# Shaping a minibinder around a loop tryptophan

A tryptophan on a loop is the landmark of this site on a putative pre-16S rRNA nuclease from the Cyanobacteriota/Melainabacteria group. Beside it lie short stretches of strand and a helical face with both oily and charged side chains. All structures and binding outcomes here were computed, and none was measured.

Target sequence: MTHAIPRALGLDIGTKTIGLAISDALGWTARPLSTIRRKSWVEDLAALVQIQQTHGIAQLVVGLPLGREGEMTEQARYSQRAAERIQQELGLPVAYVDESLSSAEADVYMQQVGVRRKKRKQNIDQQAAALILQDYLDEQQRLQRARQAAAGPRQHQEQD

Starting binder, 94 residues: MKSSFLKSPEEKELGEKVDEVLDEILDAMGLSDEEKEEVKKEFFKNLREAYEKGWEPGLEKAIEVLSKYLPDPMYVFTLMTFKKKMLEALEELR

Folding the sequences together gives this model.
């Protein structure tokens, strides 16, 4: 099938760190990848270019910490500006995901499965990035299924 | 022959894609090529029993194989998601 989702990199962009996650070859799952400890834009972008080349990244997915009513916050605008700078350097499409839901779920989930507080602090950026990316992957699959359901067994010339 | 129990063209394609995804996950966990092949062999053995018997608890056992090699709990979410996607894909083939 030609419904494969491009290899995507999830980013949880902060002022001190960028949490990273990556999708699998099917676009089914997101897994934690790494965390960039931010230094300068030059150094940060070089690290991202290396990741792009190493993994064949074709899509960027960025969390936006939107407000409760979906409004743009200062934090979300910061993330958006950072994502635009990264997009310029990597030349990849960017999709945005409402991080406010994903970030809350990440910490609760890690607590529920028994991740110790120290480990949660060490891995929270990568895990948040994985949940951001997973939300994107689930949405893409849902849209793909909705398109298939709407198409049905319809007889029209493009399909023949 | 890990996924040879999958008969239709669609099932065979799924089995090949699942093998590729498992390879990526097991690489991330730090397994050697030899270790990955042994884990995949055990995974598909359990998946075969689950699939032939129509038995969802058997998929749990297949996923449990992967959990033995979990380097820390941060991959639990990925494995649970993988199980969910496997179930959905198998259901669509019926």
């Amino acid at each position: 099938m030609t419904h494969a989702i491009p290899r995507a990199l999830g980013l949880d962009i902060g002022t001190k760190t960028i949490g990273l996650a990556i999708s699998d070859a099917l676009g089914w799952t997101a897994r934690p990848l790494s965390t960039i400890r931010r230094k300068s834009w030059v150094e940060d972008l070089a690290a991202l270019v290396q990741i792009q080349q190493t993994h064949g990244i074709a899509q960027l997915v960025v969390g936006l910490p939107l407000g409760r009513e979906g409004e743009m916050t200062e934090q979300a605008r910061y993330s958006q500006r950072a994502a635009e700078r990264i997009q310029q350097e990597l030349g990849l499409p960017v999709a945005y995901v409402d991080e406010s839901l994903s970030s809350a779920e990440a910490d609760v989930y890690m607590q529920q499965v028994g991740v110790r507080r120290k480990k949660r602090k060490q891995n929270i950026d990568q895990q948040a990035a994985a949940l951001i990316l997973q939300d994107y992957l689930d949405e893409q699959q849902r849209l793909q299924r909705a398109r298939q359901a709407a198409a049905g067994p319809r007889q029209h010339q493009e399909q023949d | 022959m890990k996924s040879s129990f999958l008969k239709s063209p669609e099932e065979k394609e799924l089995g090949e894609k699942v093998d590729e995804v498992l390879d990526e996950i097991l690489d991330a966990m730090g397994l050697s090529d030899e270790e990955k092949e042994e884990v995949k062999k055990e995974f598909f053995k359990n998946l075969r029993e689950a699939y032939e018997k129509g038995w969802e608890p058997g998929l749990e056992k297949a996923i449990e194989v992967l959990s033995k090699y979990l380097p820390d709990p941060m991959y639990v979410f990925t494995l649970m998601t993988f199980k969910k996607k496997m179930l959905e894909a198998l259901e669509e083939l019926r």

The binder's first helix lay along the target loop bearing Ala25, Leu26 and Trp28. Its fourth helix also touched Trp28 and ran across the target's helical face. Every mutation below was in the binder, and each mutant was built from, and compared with, the best design so far.

## The loop and the charged patch

Asparagine in place of Val21, glycine in place of Ala28 and tryptophan in place of Ala89 lowered predicted affinity. Asn21 added hydrogen bonds to the target's Asp24 and Ala25 backbone, and Trp89 still met target Trp28, but Gly28 nearly lost target Arg31. The new bonds may not have repaid the loss of nonpolar packing and glycine's cost to a helix.

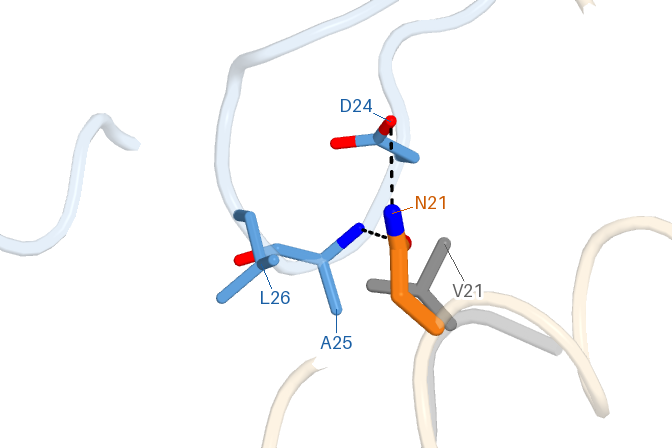
Asparagine in place of Val21 near target Asp24, Ala25 and Leu26, with the old side chain gray, the new orange and the target blue. Here and below, any dashes link polar atoms that lie close in one sampled model; the description keeps to bonds found in a majority of the models.

Tyrosine in place of Val76, glycine in place of Lys85 and phenylalanine in place of Glu88 were predicted to be very harmful. Lys85 had lain against the target's Trp28, paired with its Asp138 and hydrogen-bonded to its Gln141. Glycine could do almost none of this, and binder Lys84 taking over Asp138 apparently did not compensate. Phe88 also gave up a salt bridge to target Arg145.

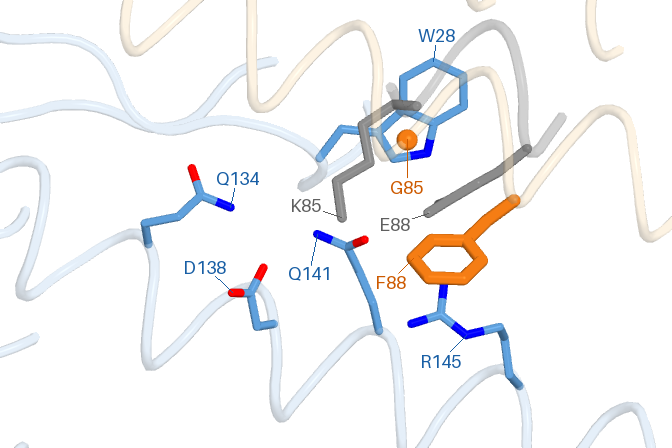
Glycine in place of Lys85 and phenylalanine in place of Glu88, with target Trp28, Asp138, Gln141 and Arg145.

Arginine in place of Glu20, glutamine in place of Met74 and tyrosine in place of Glu92 were predicted to be harmless. Arg20 only grazed target Ala25, and Tyr92 lost a salt bridge to target Arg145. Gln74 stayed on target Pro32 and hydrogen-bonded through its backbone to target Gln127, perhaps offsetting those losses.

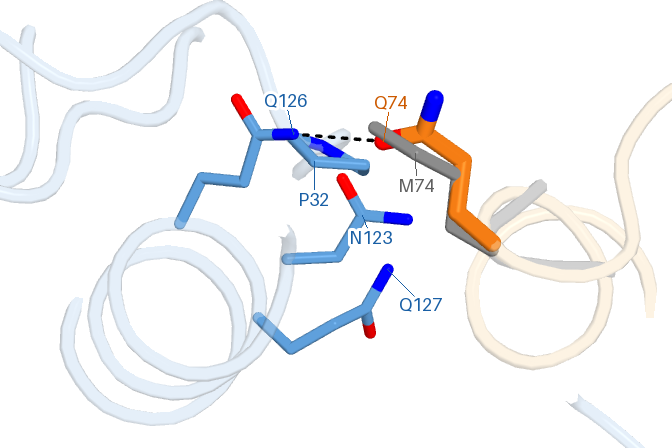
Glutamine in place of Met74, with target Pro32, Asn123, Gln126 and Gln127.

Predicted affinity was lower with aspartate in place of Glu13, tyrosine in place of Lys17 and alanine in place of Glu92. Tyr17 still rested on target Leu26, while the other two made no lasting contact. The bridge from position 92 had just been lost without penalty, so the contacts leave this decline unclear.

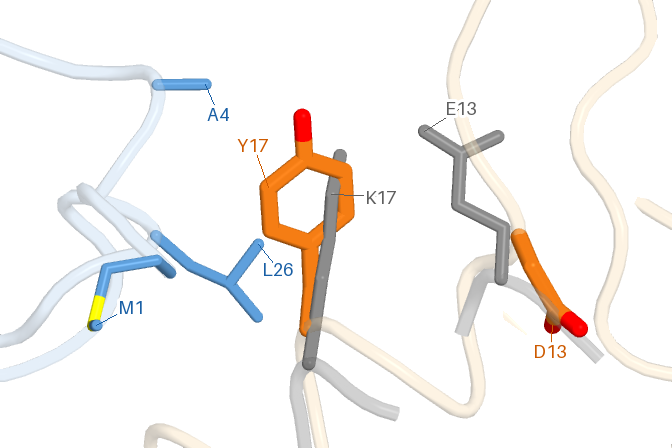
Tyrosine in place of Lys17 and aspartate in place of Glu13, with target Met1, Ala4 and Leu26.

Asparagine in place of Asp72, leucine in place of Tyr75 and glycine in place of Lys85 sent predicted affinity much lower. Leu75 loosened from target Arg31, and the links to target Asp138 and Gln141 vanished again. Two large declines sharing Gly85 suggested that the lysine mattered.

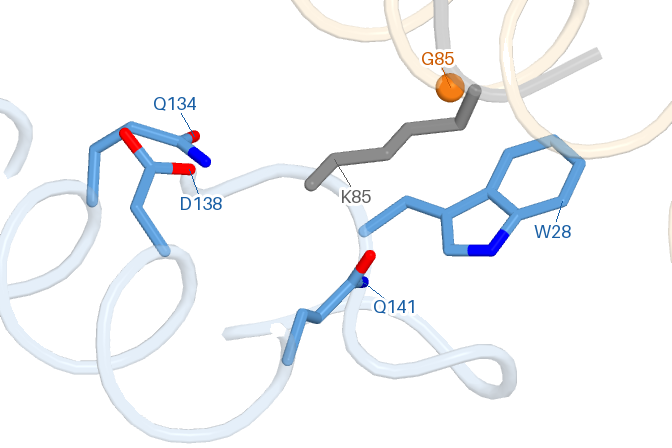
Glycine in place of Lys85, with target Trp28, Gln134, Asp138 and Gln141.

## The start of the fourth helix and the loop's flank

Leucine in place of both Asp72 and Met74, with tyrosine in place of Phe82, was predicted to be strongly harmful. The binder shifted, and neither leucine held the target. Tyr82 hydrogen-bonded to target Asp24, but binder Glu24 lost its bond to the target's Ala25 backbone. Accommodating the new hydroxyl may have displaced the helices.

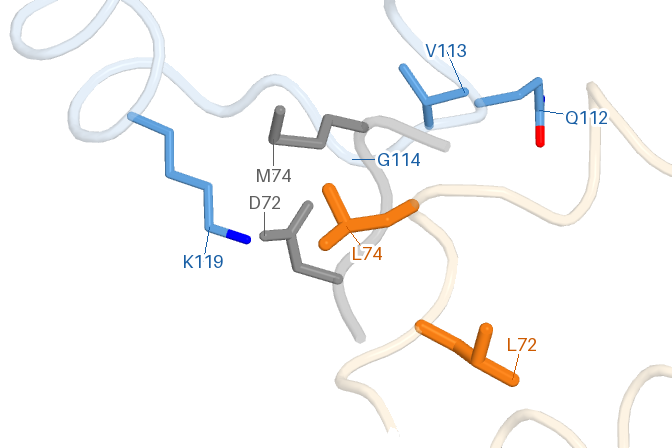
Leucine in place of Met74 and Asp72 near target Val113 and Lys119, with the old binder laid onto the new pose.

Glutamine in place of Lys17, valine in place of Glu20 and lysine in place of Met74 gave higher predicted affinity, and all three were carried forward. Gln17 reached target Trp28 as well as Leu26, and Val20 settled on Leu26. Lys74 kept methionine's packing on target Pro32 and Asn123 while adding a hydrogen bond to Gln126, as suits a long chain with a polar tip. Any of the three could have contributed.

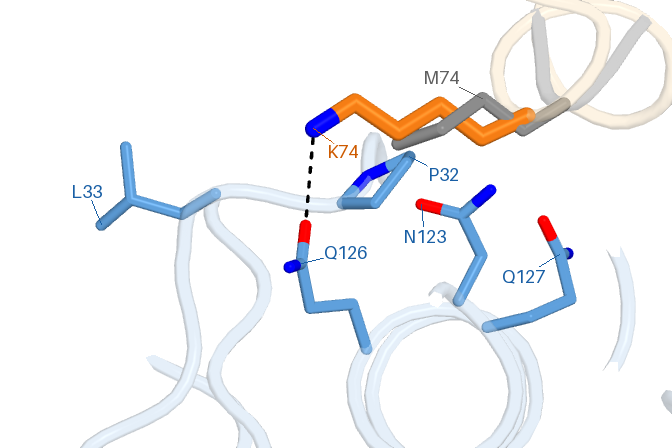
Lysine in place of Met74, with target Pro32, Asn123, Gln126 and Gln127.

Histidine in place of Val21, tyrosine in place of Val76 and asparagine in place of Lys85 left predicted affinity far lower. The model could not place this mutant reliably. Histidine may have crowded the target's Asp24, Leu26 and Trp28, and asparagine lacked lysine's reach and charge.

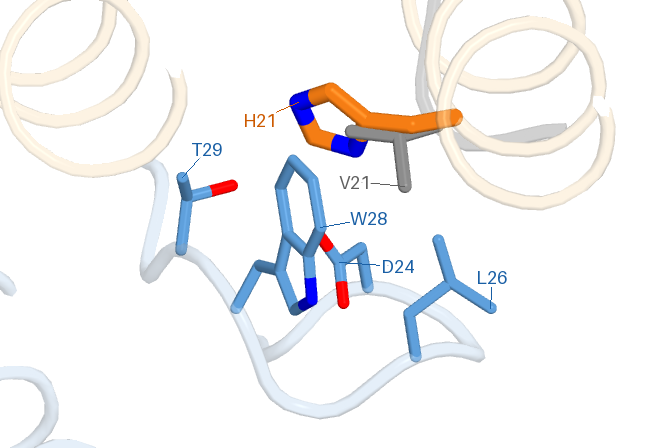
Histidine in place of Val21, with target Asp24, Leu26, Trp28 and Thr29.

Serine in place of Glu10, leucine in place of Val20 and isoleucine in place of Tyr75 were predicted to be harmless, and were not kept. Position 10 stayed clear of the target, and Leu20 covered target Leu26 as valine had. Ile75 left target Pro32, suggesting that this contact was dispensable.

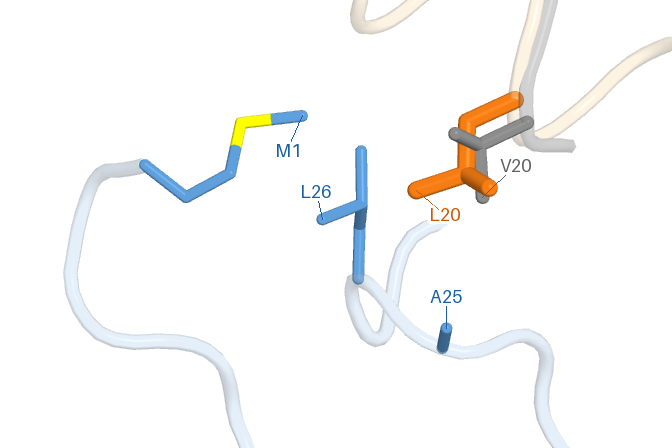
Leucine in place of Val20, with target Met1, Ala25 and Leu26.

## Aromatic packing and the strand edge

Glutamine in place of Glu10, glycine in place of Ala28 and isoleucine in place of Phe82 were predicted to do great harm. Gly28 left target Arg31, Ile82 left target Trp28, and binder Glu88 lost its bridge to target Arg145. A short branched side chain probably could not replace a ring against the tryptophan.

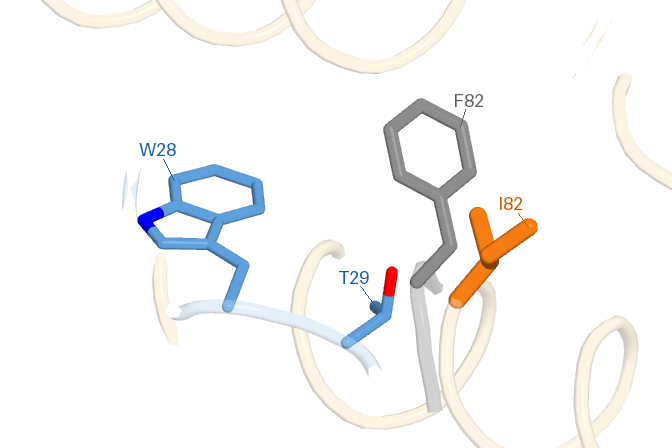
Isoleucine in place of Phe82, with target Trp28 and Thr29.

Predicted affinity held about steady with asparagine in place of Lys74, aspartate in place of Phe77 and serine in place of Glu92. This was surprising, since Asp77 abandoned packing on the target's Tyr109, Leu131 and Gln134, and Ser92 lost target Arg145. New hydrogen bonds from Asn74 to target Gln127 may have compensated.

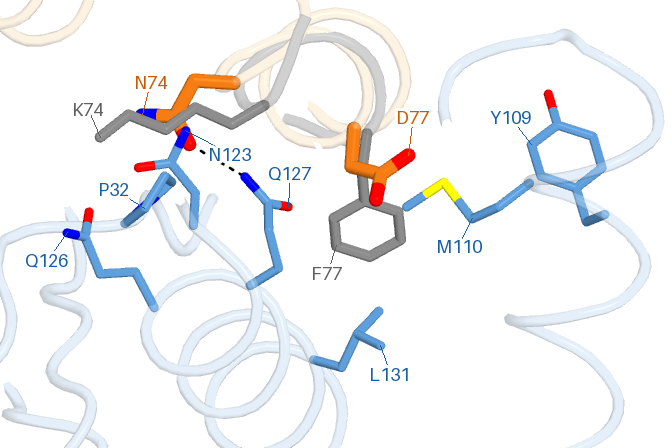
Aspartate in place of Phe77 and asparagine in place of Lys74, with target Pro32, Tyr109, Gln127 and Leu131.

Glutamate in place of Leu14, leucine in place of Glu24 and tryptophan in place of Phe77 drove predicted affinity sharply lower. No trustworthy binding arrangement emerged. Possible causes were a charge replacing the leucine against target Trp28, the removal of the acid that paired with target Arg7, and an oversized ring at 77.

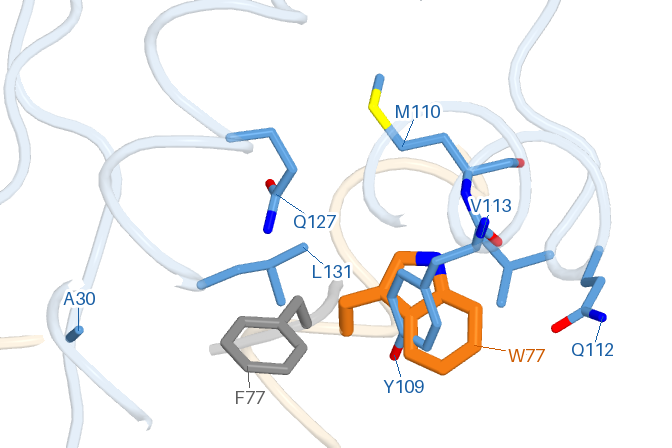
Tryptophan in place of Phe77 near target Tyr109, Gln127 and Leu131, with the mutant laid onto the earlier design's pose.

Glycine in place of Glu10, tryptophan in place of Ala28 and lysine in place of Glu92 were predicted to be harmful. The new tryptophan spread over the target's Ser23, Asp24 and Arg31, but broader contact did not bring a gain. Lys92 replaced a salt bridge with a charge that target Arg145 would be expected to repel.

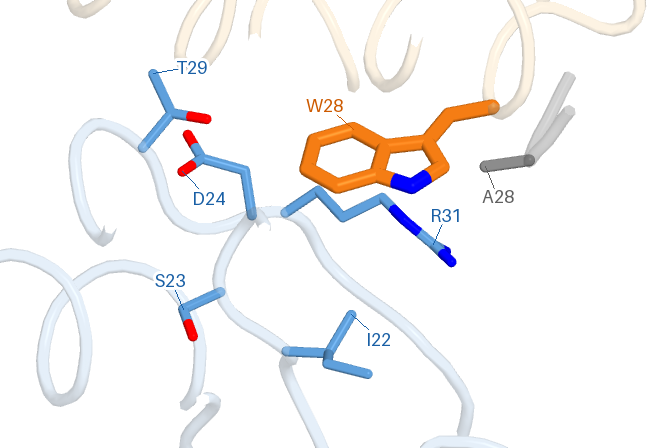
Tryptophan in place of Ala28, with target Ser23, Asp24, Thr29 and Arg31.

## Around the loop's leucine and tryptophan

Alanine in place of Val20, valine in place of Leu59 and aspartate in place of Glu60 left predicted affinity essentially unchanged. Ala20 only brushed target Leu26, so that packing seemed to count for little. The other two sat in the third helix, off the interface.

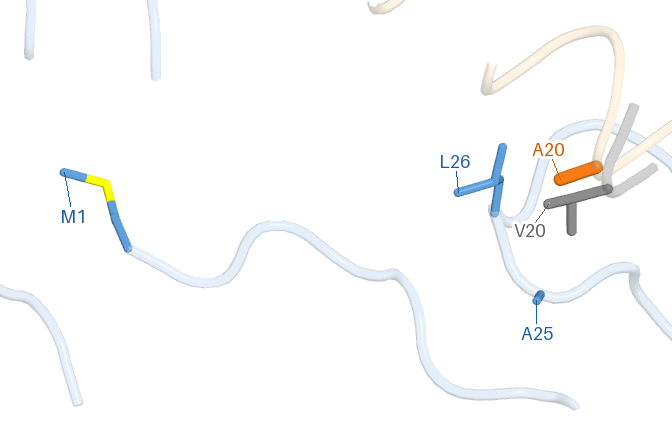
Alanine in place of Val20, with target Met1, Ala25 and Leu26.

Isoleucine in place of both Val18 and Met86, with leucine in place of Ser67, was predicted to be helpful, and this mutant became the best design so far. Ile18 offered target Trp28 a slightly larger oily surface, Ile86 remained marginal, and Leu67 made no lasting target contact. Binder Asp72 gained a hydrogen bond to target Asn123. Snugger packing, at the tryptophan or within the binder, was a plausible cause.

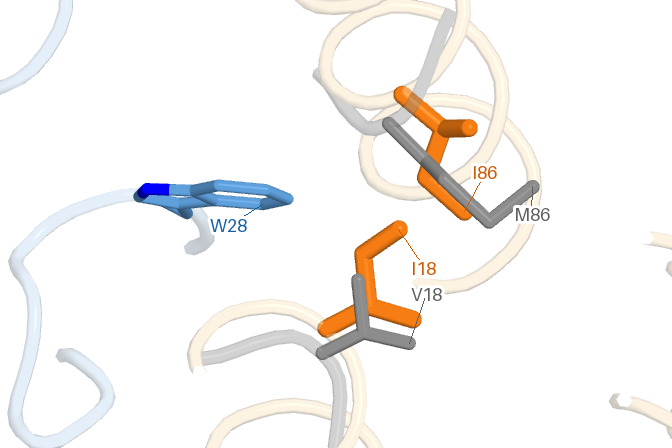
Isoleucine in place of Val18 and Met86, with target Trp28.

## The helical face

Predicted affinity fell with isoleucine in place of Phe77, proline in place of Met80 and alanine in place of Glu92. Ile77 kept the target's Tyr109 and Leu131 but lost its Ala130 and Gln134, and the bridge from 92 to target Arg145 disappeared. Proline, which cannot donate a backbone hydrogen bond, may also have strained the helix.

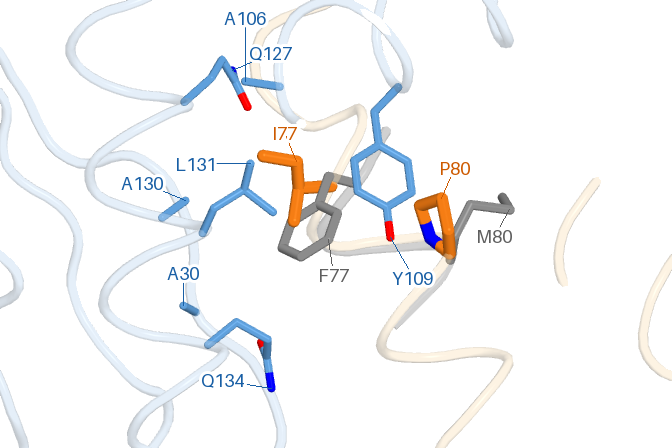
Isoleucine in place of Phe77 and proline in place of Met80, with target Tyr109, Ala130, Leu131 and Gln134.

Leucine in place of Val21, valine in place of Phe77 and histidine in place of Glu92 were predicted to be harmful. Leu21 kept the same partners, but Val77 lost target Tyr109 and Gln134, and His92 scarcely reached target Arg145. Binder Asp72 and Lys74 both left target Asn123. Given the earlier tolerance of aspartate, a smaller residue at 77 was unlikely to be the whole explanation.

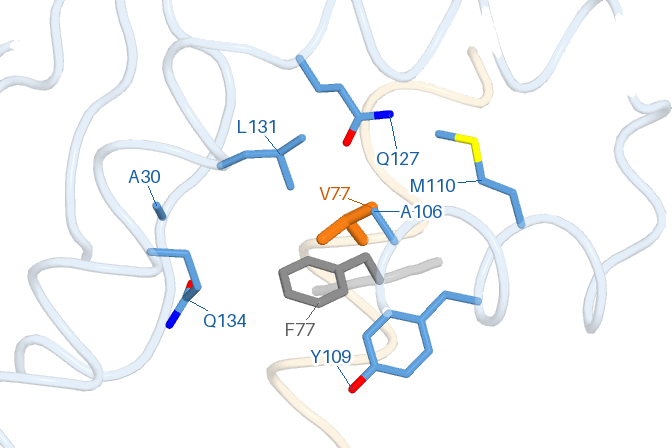
Valine in place of Phe77, with target Ala106, Tyr109, Leu131 and Gln134.

Glutamate in place of Val20, aspartate in place of Pro73 and serine in place of Val76 were predicted to be harmless, and were not adopted. Packing on the target's Val113 and Val115 gave way to hydrogen bonds from the binder's backbone at 76 and 74 to target Tyr109 and Gln127, apparently an even trade.

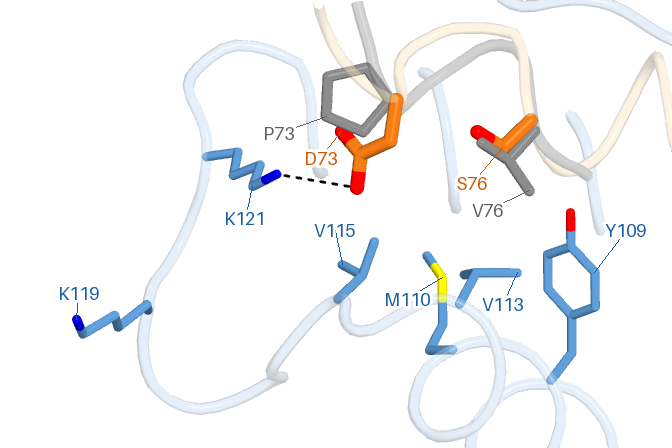
Aspartate in place of Pro73 and serine in place of Val76, with target Tyr109, Val113 and Val115.

## What the target wants

The best design overall carried Gln17, Ile18, Val20, Leu67, Lys74 and Ile86. Its predicted affinity was far higher than at the start, and its interface was modelled with confidence.

Final binder: MKSSFLKSPEEKELGEQIDVVLDEILDAMGLSDEEKEEVKKEFFKNLREAYEKGWEPGLEKAIEVLLKYLPDPKYVFTLMTFKKKILEALEELR

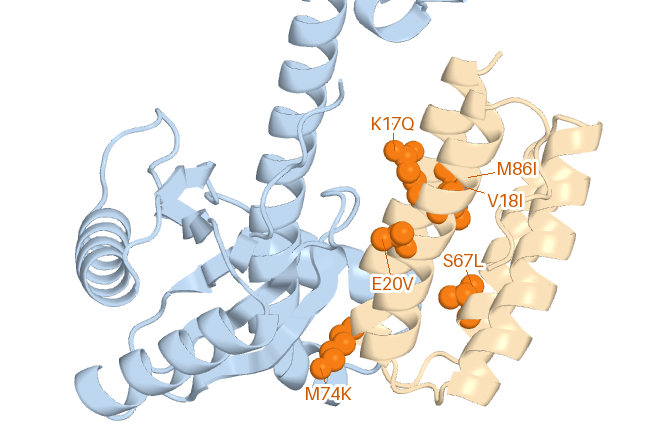
The final complex, with the target pale blue, the binder pale orange and side chains that differ from the start as orange spheres.

No mutation was tested alone, so these lessons are inferences. The predictions favored surrounding target Trp28 with nonpolar side chains: the binder's Leu14, Ile18, Val21 and Phe82. They also favored Lys85, whose long stem lay on that ring while its tip reached target Asp138 and Gln141. Every mutant that replaced Lys85 or Phe82 had much lower predicted affinity.

Around this core, the preferred design had an acid at 24 for target Arg7 and Arg31, alanine at 28, and a long polar residue at 74 near target Gln126. Phe77 on the helical face and Glu92 opposite target Arg145 were retained, though each was sometimes lost without penalty. Position 20 accepted small, oily and charged residues.

The predictions argued against glycine or proline within the contacting helices, and against polar or larger residues at 21. Extra hydrogen bonds or bulk offered no assurance of a gain when the existing fit was disturbed.